Researcher: The target is a lysozyme inhibitor LprI N-terminal domain-containing protein from Polynucleobacter, possibly a single domain of it.

Target sequence: MFLIMISATALSSQTVLEQIKGGAESAQQQCFMKIHFDTIQYQDCIDELAERQMNSSPQKLGTYYFAYVGAMDAVRTGMYGSYNTAWYFLQRFRKIQRTLGIDDRSLCTTVPGNCDIRLSQIEQMRKMPQPAPIDTDGGTPKEKQTH

Starting minibinder: LIKYRVTAKSIEEFRKKAEEVLEDIKKKIDKADFVMIVAAFYKNGKLIGEIDQGIEVKDVEEALEKIEKFKDKVEEEAKKRKADLIELVVRLDV

Predicted starting complex, target first:
């Protein structure tokens, strides 16, 4: 009936990156200022925005990718926060990224910044130890020192 | 994404509400692979501290264990900081 046949797939290749960029811009416009106040407010803003977007959509991917970038920038510039917030947003965008099949370099172009640096930061974060909870069974953190 | 929020004006109120969250998770959530937990401490309307933890978990039982340990740390930190308001947000990725 319509021109839809050209196709959701071909259209989604070009418009997917624009939709990702749009989600990132929405996160920046609506939520980024909250990062200066507290972690809960920033996470709430991002999650509420993402909840209004369709599951596994390019917009939601962009929203969480920007959220990750903003959290990493805040930690690395000493503004505030912890790597746990960045790690949360990383987990969220990676799930959507894998579902959509978007490669790292393409995703990186949707937010301003140096892609080599951004990708290197993700690799460094994956090697960081998770924050070690106190082990209630032995009362002792693991001796390999929980990396 | 499943989110729980606790707001409490005392450690006793926090403990009660956090236990209700743990019980609701036991009843309603059958799997989880990530937990993100944040607590914020306030005094006289000002944020005086935050603690957080983001952890990959293999199932709901591990998630409950991590939330329980975090709850104990929140109680400890609220007492140490003399907070008059505690906010806890638990996020489960399922």

Modeller: All structures and outcomes here are computed, with effects on binding inferred from modelled complexes rather than measured.

Researcher: The first trial changes the binder by L47->V + E56->D. How does it fare?

Modeller: It scores far below the starting design, which remains the baseline. Both positions are on the binder's third strand. V47 still touches target D38, but whereas E56 lay against target W87, the shorter D56 only grazes it. Binder E87 also ends up near the like charge of target D44. Lost reach and repulsion may contribute, though neither mutation is tested alone.

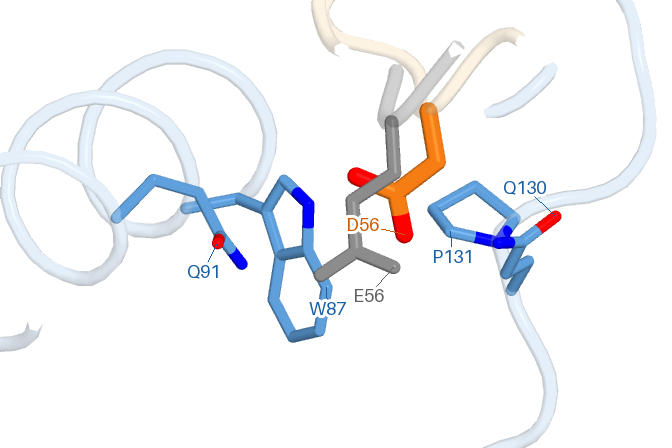
E56->D near target W87, Q91 and Q130, with the old side chain gray, the new one orange and target residues blue. Throughout, dashed lines are the polar contacts of just the one model drawn; the text goes by what most predictions agree on, which may be fewer bonds.

Researcher: What about D52->N + E87->D?

Modeller: That pair is computed to be strongly unfavorable. On the third strand, N52 keeps the hydrogen bonds D52 made to target S82 and N84, but loses its close packing with N84. On the fourth, D87 still meets target I40. The contacts change too little to explain so large a drop.

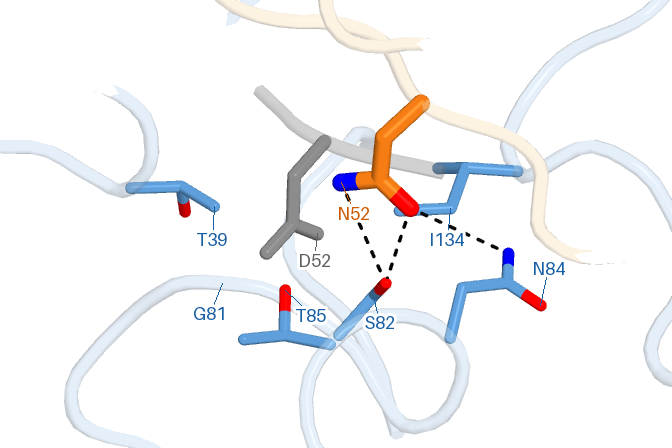
D52->N with target S82, N84 and T85.

Researcher: And M36->V + E50->A?

Modeller: These are predicted to be severely deleterious, and the binder cannot be placed reliably. M36, on the second strand, rested against target Q43, N84 and Y88, while E50, on the third, hydrogen-bonded to target T39. Valine has less reach and alanine has no polar group, so either could remove an anchor, but there are no trustworthy new contacts to examine.

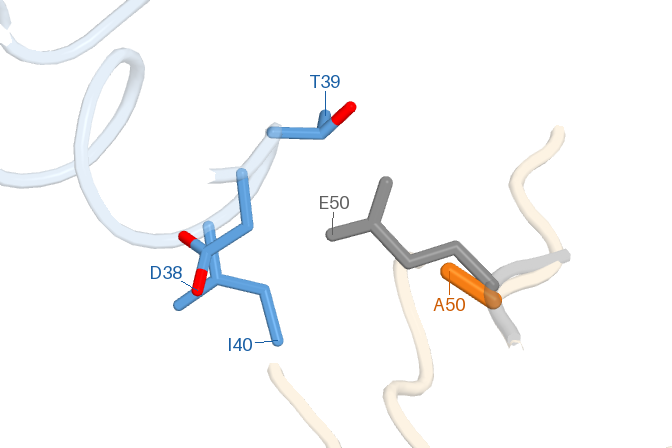
E50->A beside target D38, T39 and I40, with the variant overlaid on the earlier pose.

Researcher: What happens with L1->F + R91->N?

Modeller: The variant is far inferior by the score. Binder R91, on the fourth strand, formed salt bridges with target D44 and D47 and a hydrogen bond with Q43. Short, neutral N91 reaches only target Y88. At the binder's N-terminus, F1 keeps leucine's contact with target R92 but loses D47. Binder K3 picks up a salt bridge to D47, apparently too little to compensate.

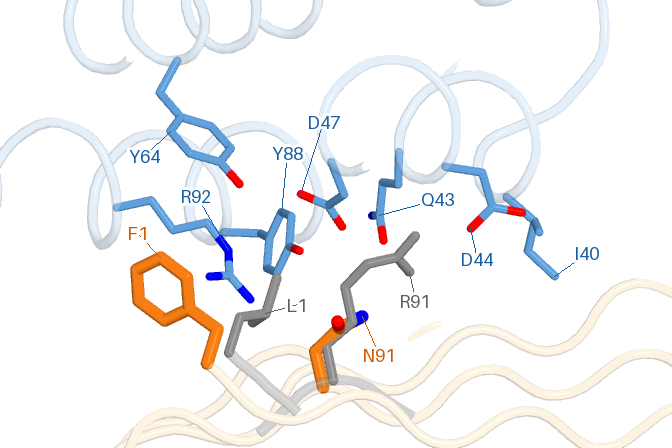
R91->N and L1->F among target Q43, D44, D47, Y88 and R92.

Researcher: How does L47->K do?

Modeller: It is predicted to be beneficial and becomes the baseline. Leucine merely leaned against D38, in a target loop, whereas lysine forms a salt bridge with it. Binder Y42 loses its hydrogen bond to D38, and binder E50 some of its contact with target T39. Pairing the exposed acid with a positive charge seems to outweigh those losses.

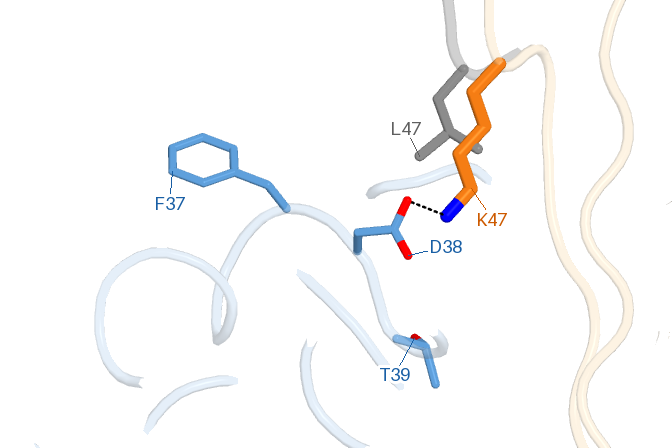
L47->K next to target F37, D38 and T39.

Researcher: With K47 carried forward, what does M36->F do?

Modeller: It scores far below the baseline. The ring keeps methionine's contacts with target Q43, N84 and Y88 and also touches T85. However, binder G54 loses its backbone hydrogen bond to target N84, and binder V38 comes away from target T39. I infer that a rigid ring disturbs the surrounding fit where flexible methionine adapts.

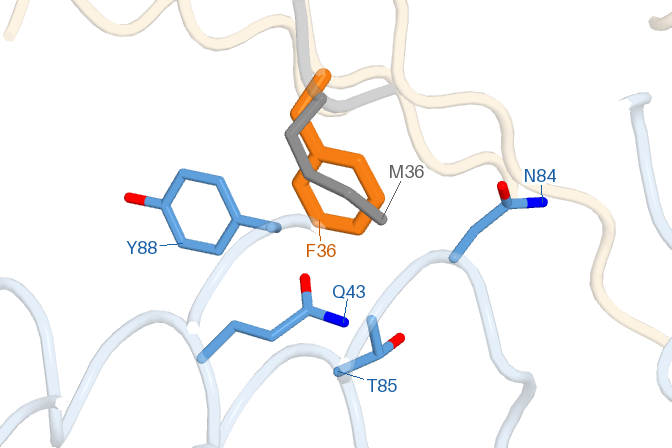
M36->F amid target Q43, N84, T85 and Y88.

Researcher: What comes of E50->T + D52->W?

Modeller: Together they are computed to be highly unfavorable. Binder E50 hydrogen-bonded to target T39, and D52 to target S82, N84 and T85. Those bonds disappear. W52 lies against target T39, G81 and N84 instead, and the strand's backbone pairing moves from target I134 and T136 to D135 and D137. Bulk probably substitutes poorly for that polar network, although the two effects cannot be separated.

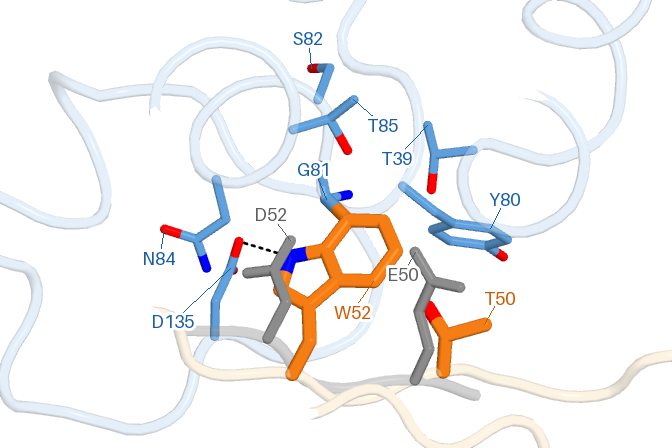
D52->W and E50->T near target T39, S82, N84 and D135.

Researcher: And F34->I + I55->V?

Modeller: The pair is predicted to be neutral, so the baseline stands. On the second strand, I34 touches the same target residues as phenylalanine: W87, Y88 and Q91. On the third, V55 settles against target Q130, which isoleucine only brushed. An aliphatic side chain appears able to cover the aromatic patch too.

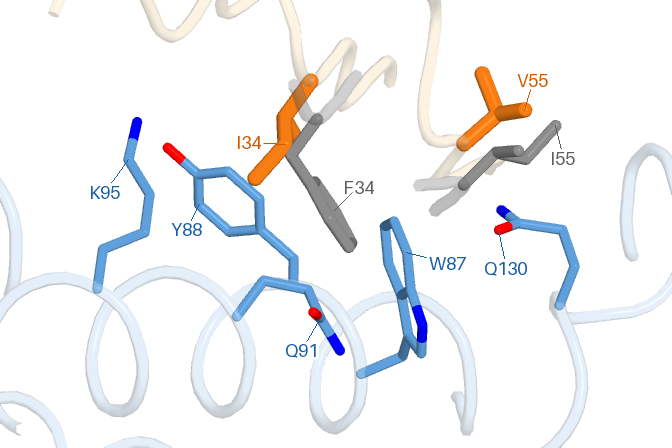
F34->I and I55->V with target W87, Y88, Q91 and Q130.

Researcher: What is the result of R5->K + R91->E?

Modeller: It is predicted to be very deleterious, with no dependable binding arrangement. Binder R5, on the first strand, paired with target D44, and binder R91 with both D44 and D47. Lysine preserves the charge, but glutamate would put an acid opposite those acids. Repulsion is a plausible cause, though unconfirmed.

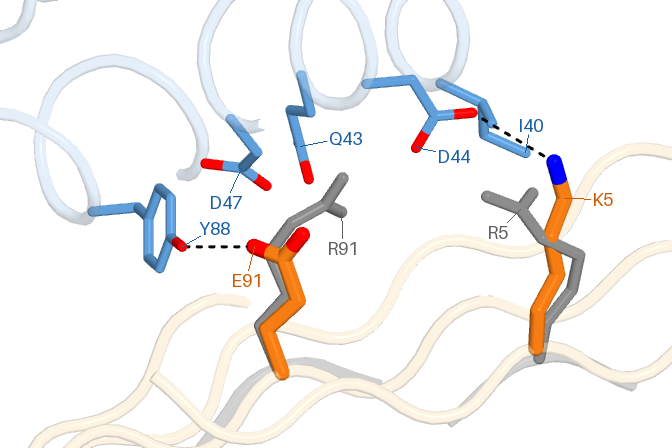
R91->E and R5->K by target Q43, D44 and D47.

Researcher: Does R15->K make a difference?

Modeller: It scores about level with the baseline and is not kept. Position 15 is on the binder's first helix, where neither side chain makes lasting contact with the target. Binder E50 no longer sits close to target D38, but that brings no evident gain.

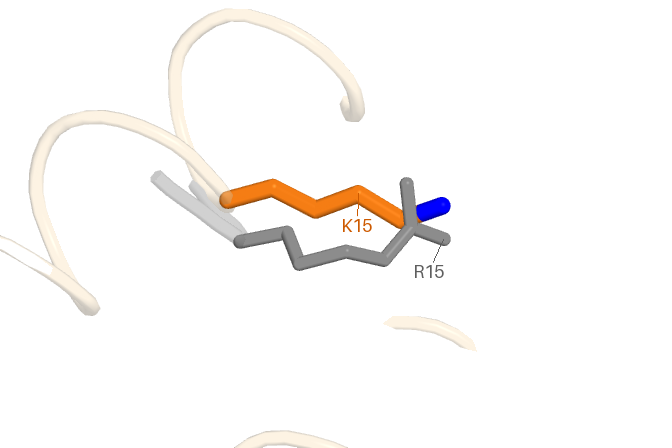
R15->K, with no target residue near enough to draw.

Researcher: How about L1->A + F70->N?

Modeller: That is inferior to the baseline by the score. Binder L1 nestled against target D47, Y88 and R92, while alanine hardly reaches the last two. On the binder's second helix, F70 touched target P133, which asparagine only skims. Binder D93 also loses packing with target R92 and K95. Both mutations remove nonpolar surface, which may loosen the interface's edges.

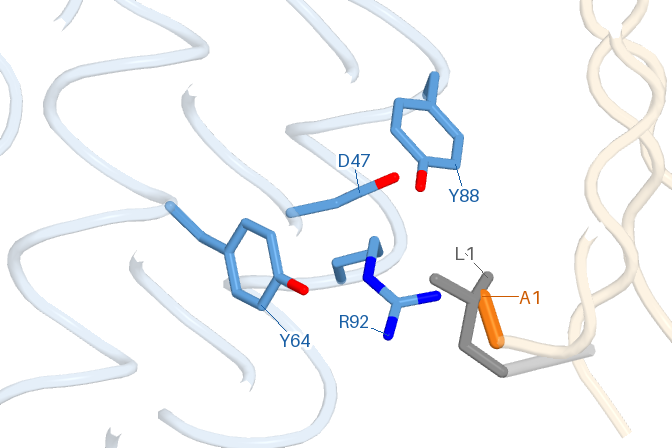
L1->A beside target D47, Y88 and R92.

Researcher: What do I55->V + V94->S give?

Modeller: They are computed to be favorable, and both enter the baseline. V55 makes no persistent target contact, where isoleucine grazed target Q130. At the binder's C-terminus, S94 keeps valine's backbone hydrogen bond to target K95. The contacts do not explain the gain. Serine may suit an exposed chain end, but neither mutation is isolated.

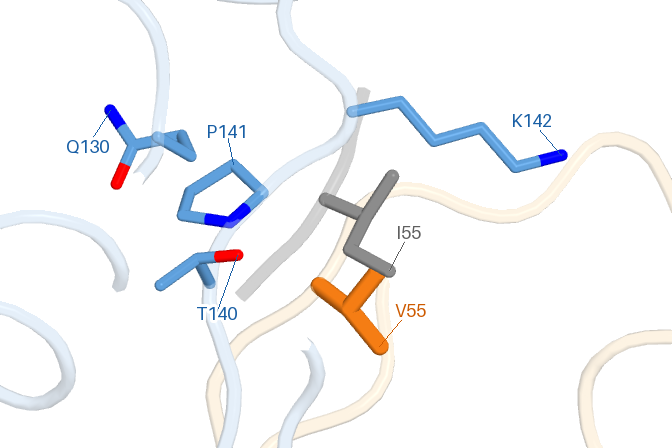
I55->V near target Q130, T140, P141 and K142.

Researcher: On that baseline, what about R91->L?

Modeller: It is predicted to be deleterious. Leucine keeps contact with target Y88 but gives up the salt bridges to target D44 and D47 and the hydrogen bond to Q43. As a lone mutation, it suggests that packing cannot replace arginine's charge and hydrogen bonding, consistent with the asparagine and glutamate variants.

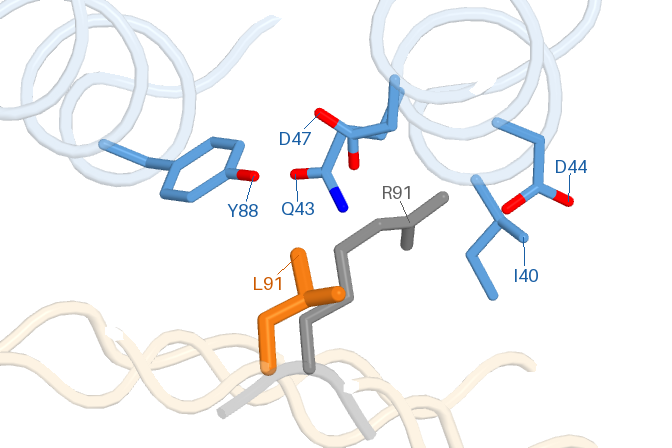
R91->L facing target Q43, D44, D47 and Y88.

Researcher: And F34->I + Q53->N?

Modeller: The outcome is computed to be neutral, leaving the baseline unchanged. I34 again covers target W87, Y88 and Q91. On the third strand, Q53 rested against target I134, whereas N53 just grazes target N84. The binder shifts, its G54 backbone bonding to target R126 instead of N84, and its K3 gains a salt bridge to target D47. Gains and losses may cancel.

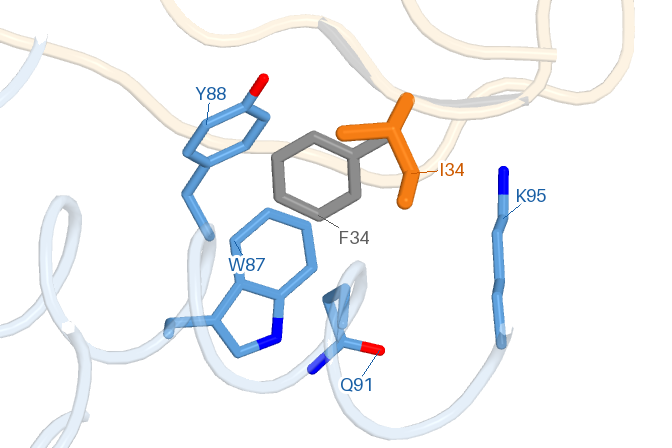
F34->I with target W87, Y88 and Q91, the old binder overlaid on the new pose.

Researcher: How does K28->E + E56->N turn out?

Modeller: It scores below the baseline and is dropped. Position 28, on the binder's first helix, has no stable target contact before or after. N56 trades glutamate's faint contact with target W87 for Q130 and P131, while binder L1, F34 and D52 lose packing with target R92, Q91 and N84, respectively. That loosening may matter, but so might the charge reversal at 28.

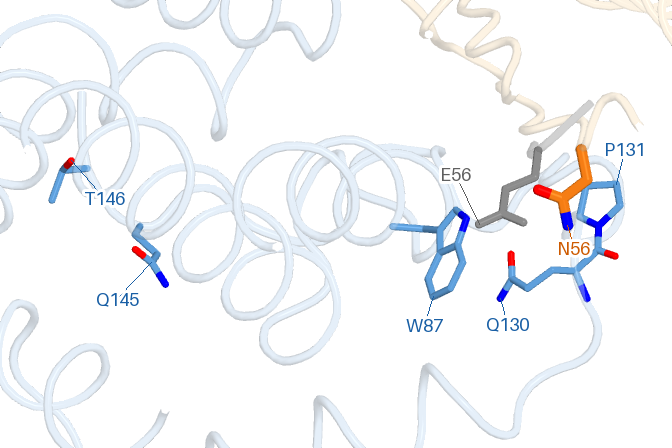
E56->N near target W87, Q130 and P131.

Researcher: Which design is best overall?

Modeller: The one carrying L47->K + I55->V + V94->S. It scores far above the start, and its interface is predicted with confidence.

Final sequence: LIKYRVTAKSIEEFRKKAEEVLEDIKKKIDKADFVMIVAAFYKNGKKIGEIDQGVEVKDVEEALEKIEKFKDKVEEEAKKRKADLIELVVRLDS

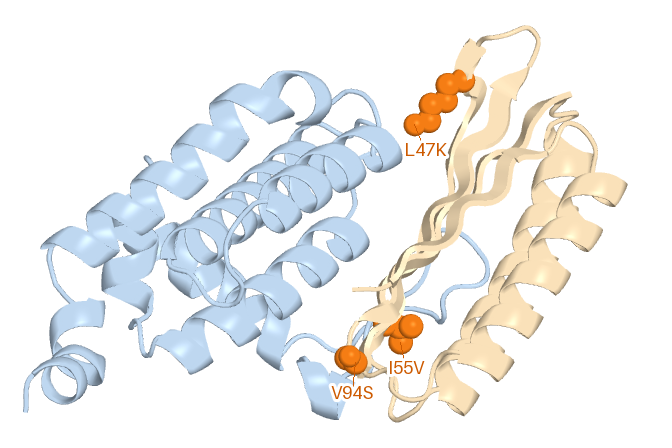
The final complex, with the target pale blue, the binder pale orange and side chains that differ from the start as orange spheres.

Researcher: What does this target want from a binder?

Modeller: The predictions favor a sheet with complementary charges. Binder K3, R5 and especially R91 meet target D44 and D47, K47 pairs with target D38, and binder D33 and D93 face target K95. Single mutations support lysine at 47, arginine at 91 and flexible methionine at 36.

Between those charges, the models favor nonpolar cover: binder V38 and V89 over target I40, and phenylalanine or isoleucine at 34 against target W87 and Y88. Binder E50 and D52 supply hydrogen bonds to target T39, S82 and N84, though these two positions change only in paired mutations.

The predictions argue against removing the positive charge at binder position 91 or putting a phenyl ring at 36. More tentatively, they disfavor bulk at 52, shorter side chains at 50 and 56, and trimming the nonpolar contacts at 1 and 70.